# Side-chain changes in a minibinder against serine acetyltransferase

The target was serine acetyltransferase.

Target sequence: MNLNTLIEHWQSEVSNKKKRGSRTGLISNILKRIRKNNTLRYLFMFRLAQYFYSGNSFARCYAKRLERKLNLKYGVDISIDAQIGPGFRIGHLPGVVITGSVKIGRNFFIRQNTTIGIKTLGLDSYDLVIGDNVSIGANSCIIADTLNIGDNVTIGAMSFVNKDIPSGTTFYNPR

Starting binder sequence: DDLSESIRKAAKAAAALAKEMKKLFDSDDDDDDDDDEIDRIVKRLSRELTARGLDKKDRDGAVLFFIAALDA

Structure prediction before any mutation:
């Protein structure tokens, strides 16, 4: 991740959706918003940690310490290794868990107490892929070593997902 | 040398401004005067970095250091 990519994430995830012409103006807007909103503050710092994690060994060390402090402070367990496209949104922070083994597209939305995790520890590789414009309701679990969730998928609250979901699906628990 | 001293002075100024910003973040005060103070602090940081003749890369680094210092 380079600095331009970090700024694009901040603009789409933390600012009030209007592009600012100057970097100074963007930073001011972001600081005002994250002072007032803990979820935006987490997202701002999460992307900063990912940026440092792509740097030299000192920056990577700082990124891992920041990851740990953020997870403890906000009650989450979200890996900075997770590949999450621009427009990442979190409804409520407590109990969100996201494995570093996942690749997620643009405009991903996740709610509280929801896990995206691997099934089997210690495998050589995982193939956990989630498309664009996916939302996951509260108290849900996506647990697999290999999984493809397509684009434009809505997963309702209290769902358990361990199998592929085609693009355009609305997945709800049976009643 | 003069560039190293400029970078060191810029980092010191950024750290001092980060402390001022952190006071706003730790305050329970939520009025619009705090938004104006945030604007002033960010403008002062921009002026400090520009006045020391840092190139774009070093200015961006100092801004990131300022942001990281807010976490401390």
């Amino acid at each position: 991740m380079n600095l331009n990519t970090l700024i694009e994430h901040w603009q789409s995830e933390v600012s009030n959706k209007k592009k600012r012409g100057s970097r100074t103006g963007l930073i001011s807007n972001i600081l005002k918003r994250i002072r007032k909103n803990n979820t935006l503050r987490y997202l701002f710092m999460f992307r900063l940690a990912q940026y440092f994690y792509s740097g030299n060994s000192f920056a990577r060390c700082y990124a891992k310490r920041l990851e740990r402090k953020l997870n403890l402070k906000y009650g989450v367990d979200i890996s900075i290794d997770a590949q999450i496209g621009p427009g990442f949104r979190i409804g409520h922070l407590p109990g969100v868990v996201i494995t570093g083994s996942v690749k997620i597209g643009r405009n991903f939305f996740i709610r509280q107490n929801t896990t995206i995790g691997i099934k089997t520890l210690g495998l050589d590789s995982y193939d956990l892929v989630i498309g664009d414009n996916v939302s996951i309701g509260a108290n849900s679990c996506i647990i697999a070593d290999t999984l493809n969730i397509g684009d434009n998928v809505t997963i309702g609250a209290m769902s358990f997902v361990n199998k592929d979901i085609p693009s355009g699906t609305t997945f709800y628990n049976p009643r | 040398d003069d560039l190293s001293e400029s970078i060191r002075k810029a980092a010191k100024a950024a750290a001092a401004l980060a402390k001022e910003m952190k006071k706003l973040f730790d305050s329970d005060d939520d009025d619009d005067d705090d938004d104006d103070e945030i604007d002033r602090i960010v403008k002062r940081l921009s002026r400090e970095l520009t006045a020391r003749g840092l190139d774009k890369k070093d200015r961006d680094g100092a801004v990131l250091f300022f942001i990281a210092a807010l976490d401390a």

All structures and binding effects described here were predicted by computation, and none was measured.

## 1. Asp30 to Ser, Ile67 to Lys

The first candidate changed binder Asp30 to Ser and Ile67 to Lys. Asp30, in a loop, only grazed target Arg35, while Ile67, in helix 3, rested against target Trp10 and Phe44.

Predicted affinity fell sharply, and the starting design remained the parent. No reliable binding pose emerged. The likely culprit was a charge placed against aromatic rings, where it would be poorly hydrated, although the loop change could have contributed.

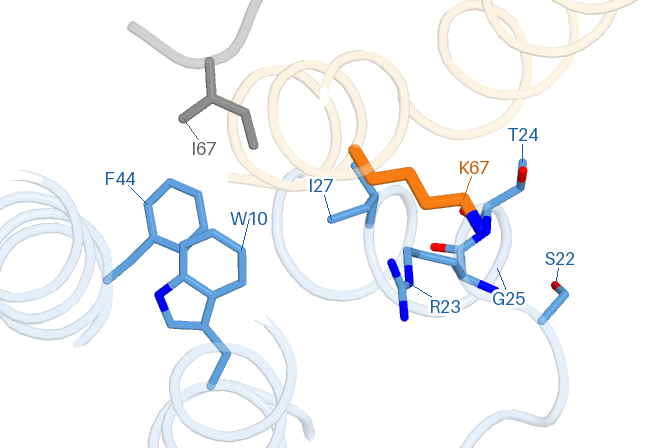
Ile67 to Lys, laid onto the parent's pose, with the old side chain gray, the new one orange, and target residues including Trp10, Ile27 and Phe44 blue. Throughout, dashed lines are the polar contacts of just the one model drawn; the description keeps to bonds found in a majority of the models.

## 2. Lys12 to Arg, Met21 to Ile, Arg52 to Leu, Ile67 to Thr

Of these binder positions, Lys12 and Arg52 had no lasting contact with the target. Met21, in helix 1, lay against target Leu31, and Ile67 against target Trp10 and Phe44.

The combination was predicted to impair binding severely and was dropped. The binder could not be placed with confidence. Threonine branches like isoleucine but is smaller and polar, so suspicion again fell on position 67, though the four changes could not be separated.

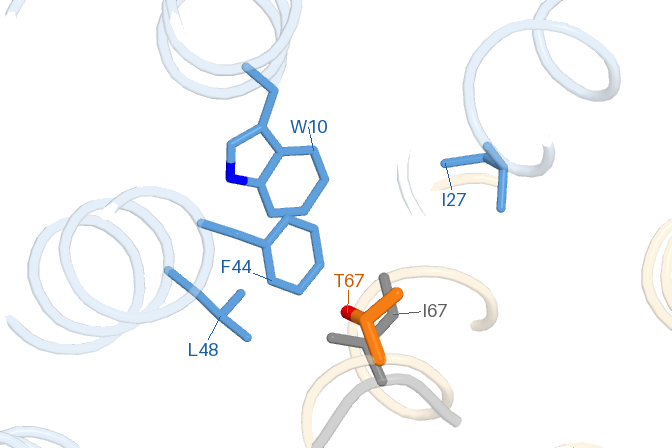
Ile67 to Thr, with target Trp10, Ile27, Phe44 and Leu48.

## 3. Leu24 to Tyr, Lys56 to Gln

Binder Leu24, in helix 1, made a backbone hydrogen bond to target Arg35. Lys56, in helix 3, sat close to the similarly charged target Arg23.

Predicted affinity was essentially unchanged, and the parent stayed. Tyr24 only brushed Arg35, as Gln56 did Arg23. Binder Asp26 and Asp35 gained salt bridges to target Arg41 and Arg35, respectively, but binder Met21, Asp34 and Ala68 lost packing contacts. The gains and losses may have cancelled.

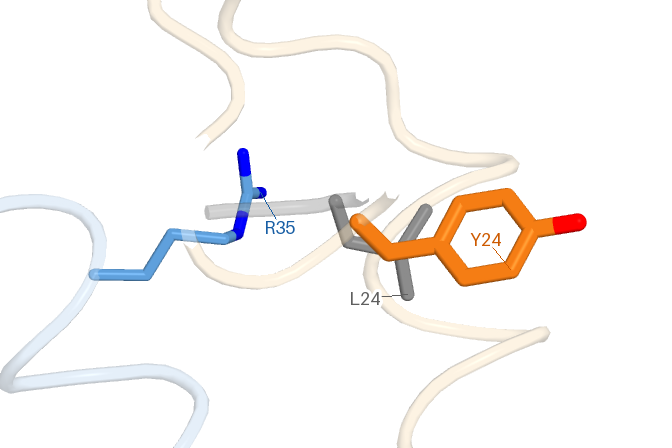
Leu24 to Tyr, beside target Arg35.

## 4. Asp34 to Trp, Ala68 to Leu

In helix 2, binder Asp34 leaned on target Arg35 and formed a salt bridge with it. Ala68, in helix 3, touched target Tyr62.

The predicted effect was strongly negative, and neither change was kept. There was no dependable pose to inspect, but both changes enlarged residues already touching the target, so crowding was a plausible cause.

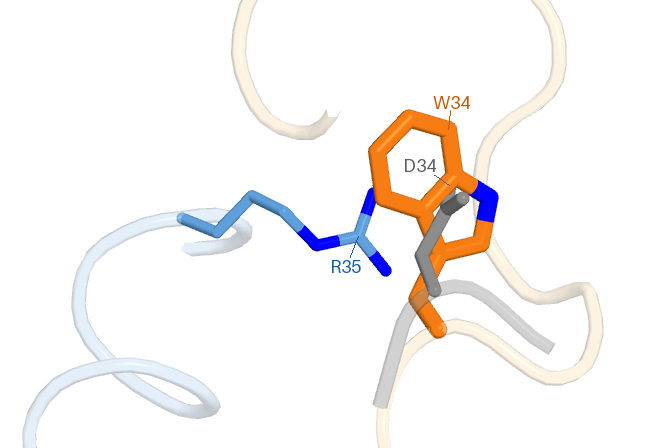
Asp34 to Trp, beside target Arg35.

## 5. Lys9 to Ala, Lys56 to Arg

Binder Lys9, in helix 1, had no regular partner on the target, while Lys56 held its positive charge near target Arg23.

This pair was predicted to improve binding, and the candidate became the parent. Neither new residue contacted the target consistently. Repulsion from Arg23 may have eased, but arginine is also positive, and the contacts did not really explain the gain.

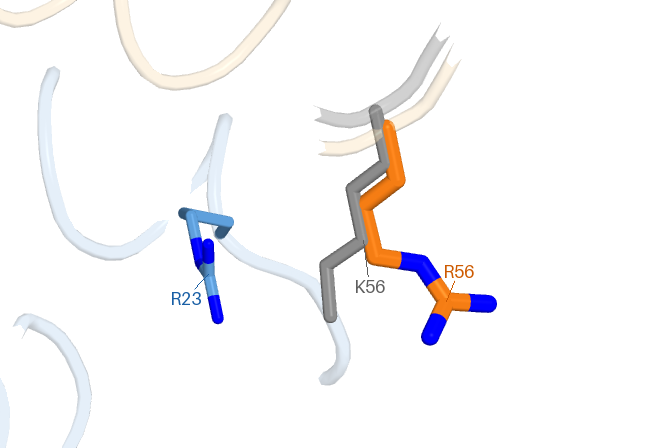
Lys56 to Arg, with target Arg23.

## 6. Asp34 to Ala, Asp71 to Glu

Both binder aspartates formed salt bridges, Asp34 with target Arg35 and Asp71 with target Lys69. Asp71, at the end of helix 3, also rested on target Met45.

Predicted affinity rose, and both changes were carried forward. Ala34 still touched Arg35, while binder Asp31 took over the salt bridge and also met target Lys36. Glu71 stayed against Met45 and paired with target Lys73. Glutamate's extra reach may have helped, as may a smaller residue beside Arg35; neither was tested alone.

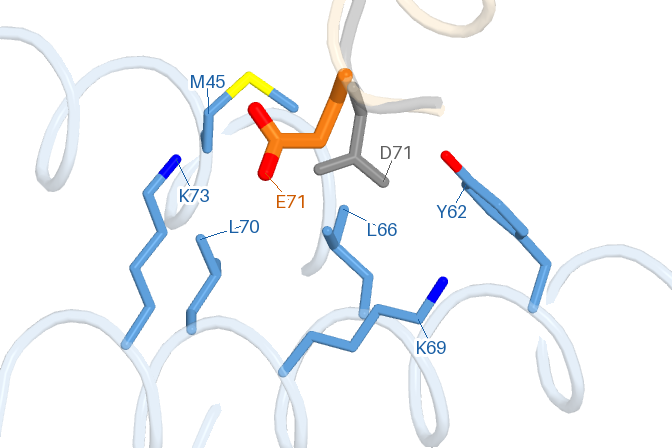
Asp71 to Glu, among target residues including Met45, Lys69 and Lys73.

## 7. Ile38 to Tyr, Phe66 to Leu

Binder Ile38, in helix 2, was seated against target Leu31 and Lys32. Phe66, in helix 3, made only glancing contact with the same leucine.

Predicted affinity fell steeply, so the parent was retained. No trustworthy arrangement of the complex was found. Tyrosine may have been too bulky for the space isoleucine filled, though losing the ring at position 66 could also have disturbed the binder's own packing.

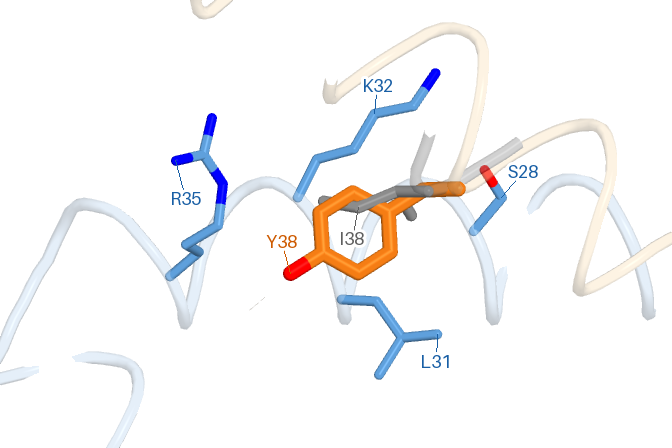
Ile38 to Tyr, with target Ser28, Leu31, Lys32 and Arg35.

## 8. Arg56 to Gln, Leu70 to Trp

In the current parent, binder Arg56 lay near the positive charges of target Arg20 and Arg23. Leu70, farther along helix 3, just reached target Leu31.

The predicted effect was negative, and the candidate was set aside. Gln56 settled against Arg23, whereas Trp70 found no stable target contact. Removing a repulsive charge would ordinarily help, so the tryptophan may have been responsible, but the contacts left this unresolved.

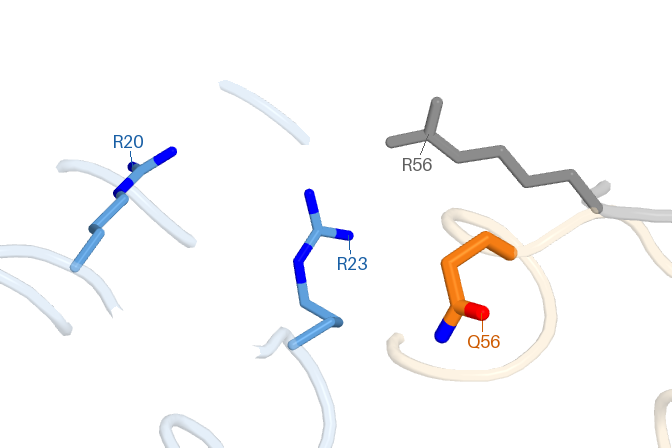
Arg56 to Gln, with target Arg20 and Arg23.

## 9. Ile38 to Leu, Leu64 to Phe

Both changes preserved hydrophobic character. Binder Ile38 contacted target Leu31 and Lys32, and Leu64, in the middle of helix 3, contacted target Leu3 and Tyr51.

Together they were predicted to impair binding greatly and were discarded. The binder's position was too uncertain to assign contacts. Shape evidently mattered at one or both sites: leucine branches differently from isoleucine, and phenylalanine adds a broad, rigid ring.

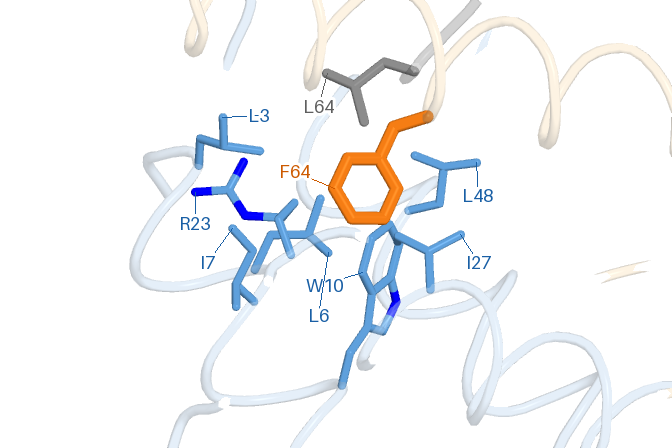
Leu64 to Phe, laid onto the parent's pose, with target residues including Leu3, Leu6, Trp10 and Leu48.

## 10. Asp1 to Gly, Asp29 to Met

Asp1, at the binder's amino terminus, had no persistent target contact. Asp29, in the loop between helices 1 and 2, made a backbone hydrogen bond to target Arg35.

The predicted effect was positive, giving a new parent. Met29 kept the backbone bond, which requires no particular side chain, and Gly1 remained unengaged. Binder Leu24 lost its own bond to Arg35, so the contacts offered no explanation. Removing negative charge from a very acidic binder was one possibility.

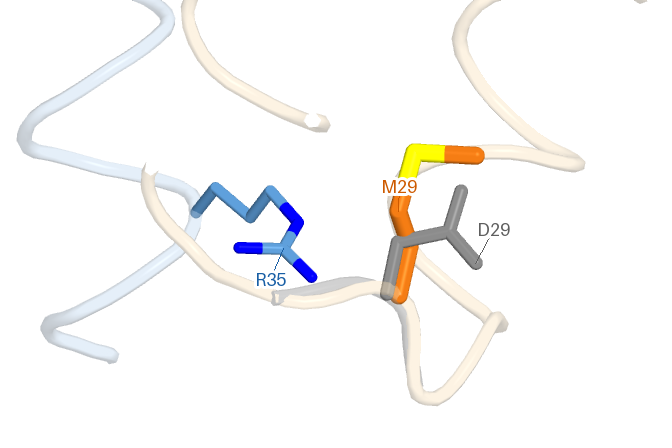
Asp29 to Met, beside target Arg35.

## 11. Ala15 to Lys, Met21 to Ile, Leu24 to Ile, Ala72 to Asp

Along binder helix 1, Ala15 had no consistent target contact, Met21 rested on target Leu31, and Leu24 now only skimmed target Arg35. The terminal Ala72 lightly touched target Lys69.

Predicted affinity rose, and all four changes entered the parent. Ile21 stayed against Leu31, joined by binder Phe66. Binder Ile24 and Ser27 made backbone hydrogen bonds to Arg35, and the salt bridge with target Lys36 passed from binder Asp35 to Asp31. Lys15 remained unengaged, Asp72 grazed target Tyr62 and Lys69, and binder Ala68 lost a backbone bond to Tyr62.

A better fit around Arg35 may have accounted for the gain, though no single change could be credited. Ile21 was at least tolerated, making it a less likely cause of candidate 2's result.

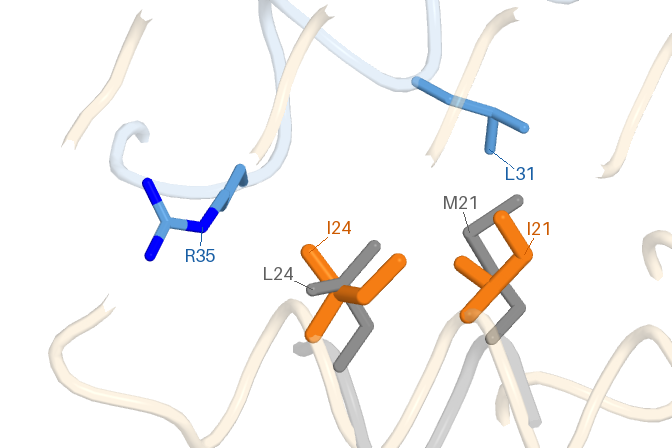
Met21 to Ile and Leu24 to Ile, with target Leu31 and Arg35.

## 12. Ile21 to Tyr, Ile38 to Gln

Both binder isoleucines pressed against target Leu31, and Ile38 also reached target Lys32.

These changes were predicted to impair binding and were not adopted. Both new residues still touched Leu31. Tyr21 hydrogen-bonded to its backbone, and Gln38 bonded to target Arg35 and the backbone of target Ser28. Despite further gains elsewhere, binder Phe25 lost its packing against target Leu31 and Ile34, and Ile24 lost its bond to Arg35. The new polar contacts, which must compete with water, probably did not repay the lost hydrophobic fit.

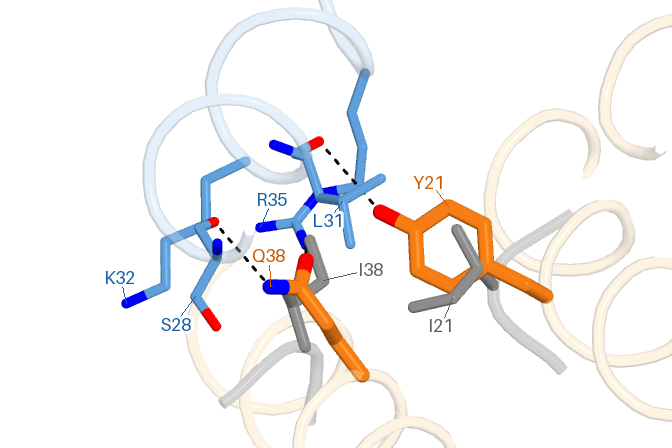
Ile38 to Gln and Ile21 to Tyr, with target Ser28, Leu31, Lys32 and Arg35.

## 13. Asp30 to Glu, Ile67 to Val

Binder Asp30 had no sustained contact in this parent, whereas Ile67 nestled among target Trp10, Phe44, Met45 and Leu48.

The predicted effect was about neutral, leaving the parent in place. Glu30 found no partner. Val67 kept Phe44 and picked up target Ile27, but no longer reached the other residues. Binder Asp31 lost its bridge to target Lys36, and Ala68 its contact with target Phe52. The site apparently tolerated a slightly smaller side chain that remained nonpolar.

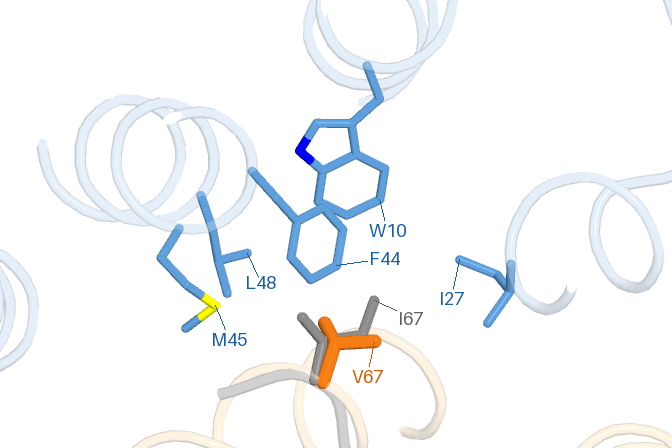
Ile67 to Val, with target Trp10, Ile27, Phe44, Met45 and Leu48.

## 14. Asp60 to Ser, Glu71 to Val

In helix 3, binder Asp60 touched target Leu3 and formed a salt bridge with target Arg23. Glu71 lay against target Met45, Leu66, Leu70 and Lys73, pairing with that lysine and hydrogen-bonding to target Tyr74.

Predicted affinity fell, and both acids were retained. Ser60 hydrogen-bonded to Arg23, while Val71 met target Met45 and Leu48 and made a backbone bond to target Lys69. Both salt bridges were gone, as were the bonds from binder Ile24 and Ser27 to target Arg35. Lost charge pairing at one or both positions was the likely cost.

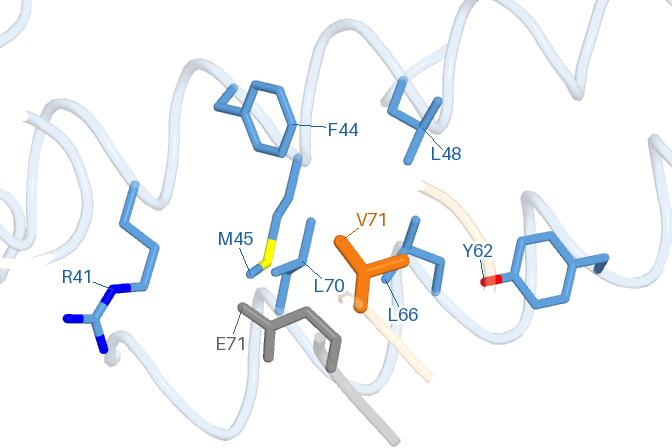
Glu71 to Val, with target residues including Met45, Leu48, Leu66 and Leu70.

## 15. Asp60 to Gly, Ile67 to Thr

This candidate changed binder Asp60, the partner of target Arg23 and Leu3, along with Ile67, which occupied the hydrophobic patch around target Trp10 and Phe44.

A large fall in predicted affinity ruled it out. Gly60 made no lasting contact, Thr67 kept only Phe44, and binder Ile24 and Ser27 again lost their bonds to target Arg35. Since the similarly sized valine had been tolerated, threonine's hydroxyl was a likely liability. Glycine also removed a salt bridge and may have weakened the helix.

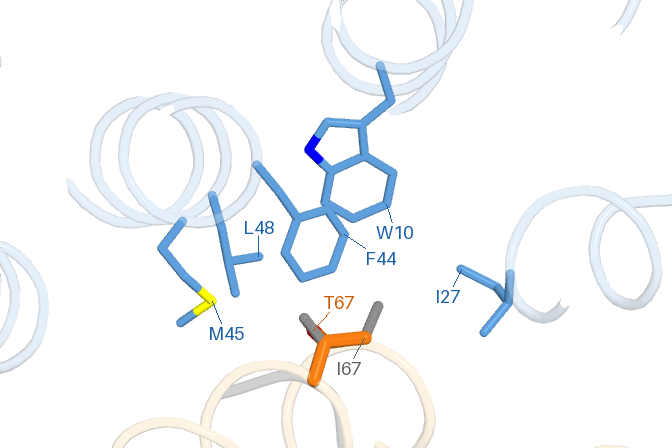
Ile67 to Thr, with target Trp10, Ile27, Phe44, Met45 and Leu48.

## 16. Asp35 to Glu, Leu64 to Arg

Binder Asp35, in helix 2, lay against target Lys32. Leu64 was surrounded by target Leu3, Trp10, Leu48, Tyr51 and Phe52.

The predicted effect was heavily negative, and the parent stood. Glu35 preserved the Lys32 contact. Arg64 hydrogen-bonded to Tyr51 and stayed against it and Phe52, but gave up Leu3, Trp10 and Leu48. Backbone bonds to target Arg35 were lost too. A charge in this hydrophobic pocket seemed a likelier cause than the longer acid.

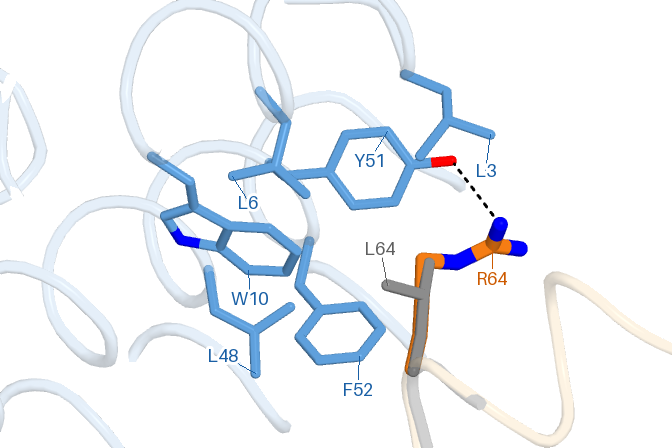
Leu64 to Arg, with target Leu3, Leu6, Trp10, Leu48, Tyr51 and Phe52.

## The best design and what the target favored

Candidate 11 was the best overall, combining its changes with those of candidates 5, 6 and 10. It was predicted to improve binding greatly over the start, and its interface was modelled with confidence.

Final binder sequence: GDLSESIRAAAKAAKALAKEIKKIFDSDMDDDDADDEIDRIVKRLSRELTARGLDRKDRDGAVLFFIAALED

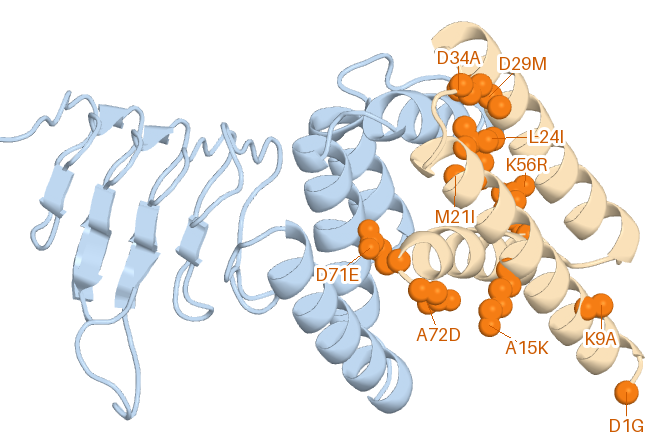
The whole final complex, with the target pale blue, the binder pale orange, and side chains that differ from the start as orange spheres.

The predictions favored aliphatic side chains on binder helix 3, with leucine at 64 and isoleucine or valine at 67, facing the target's hydrophobic surface around Trp10, Phe44 and Leu48. Acids flanked them, with Asp60 pairing with target Arg23 and Glu71 reaching target Lys73 and Tyr74.

At a second patch, binder Ile21, Phe25, Ile38 and Phe66 gathered around target Leu31. Target Arg35 was held by backbone bonds from binder positions 24, 27 and 29, a salt bridge from Asp31 and the small Ala34, while binder Asp39 paired with target Lys32.

Because changes always came in groups, individual preferences remained inferences. The predictions disfavored candidates with polar or charged residues at 64 or 67, added bulk at 34, 64 or 68, any tested replacement of Ile38, or loss of the acids at 60 and 71. They favored closely fitted nonpolar side chains bordered by acids within reach of the target's lysines and arginines.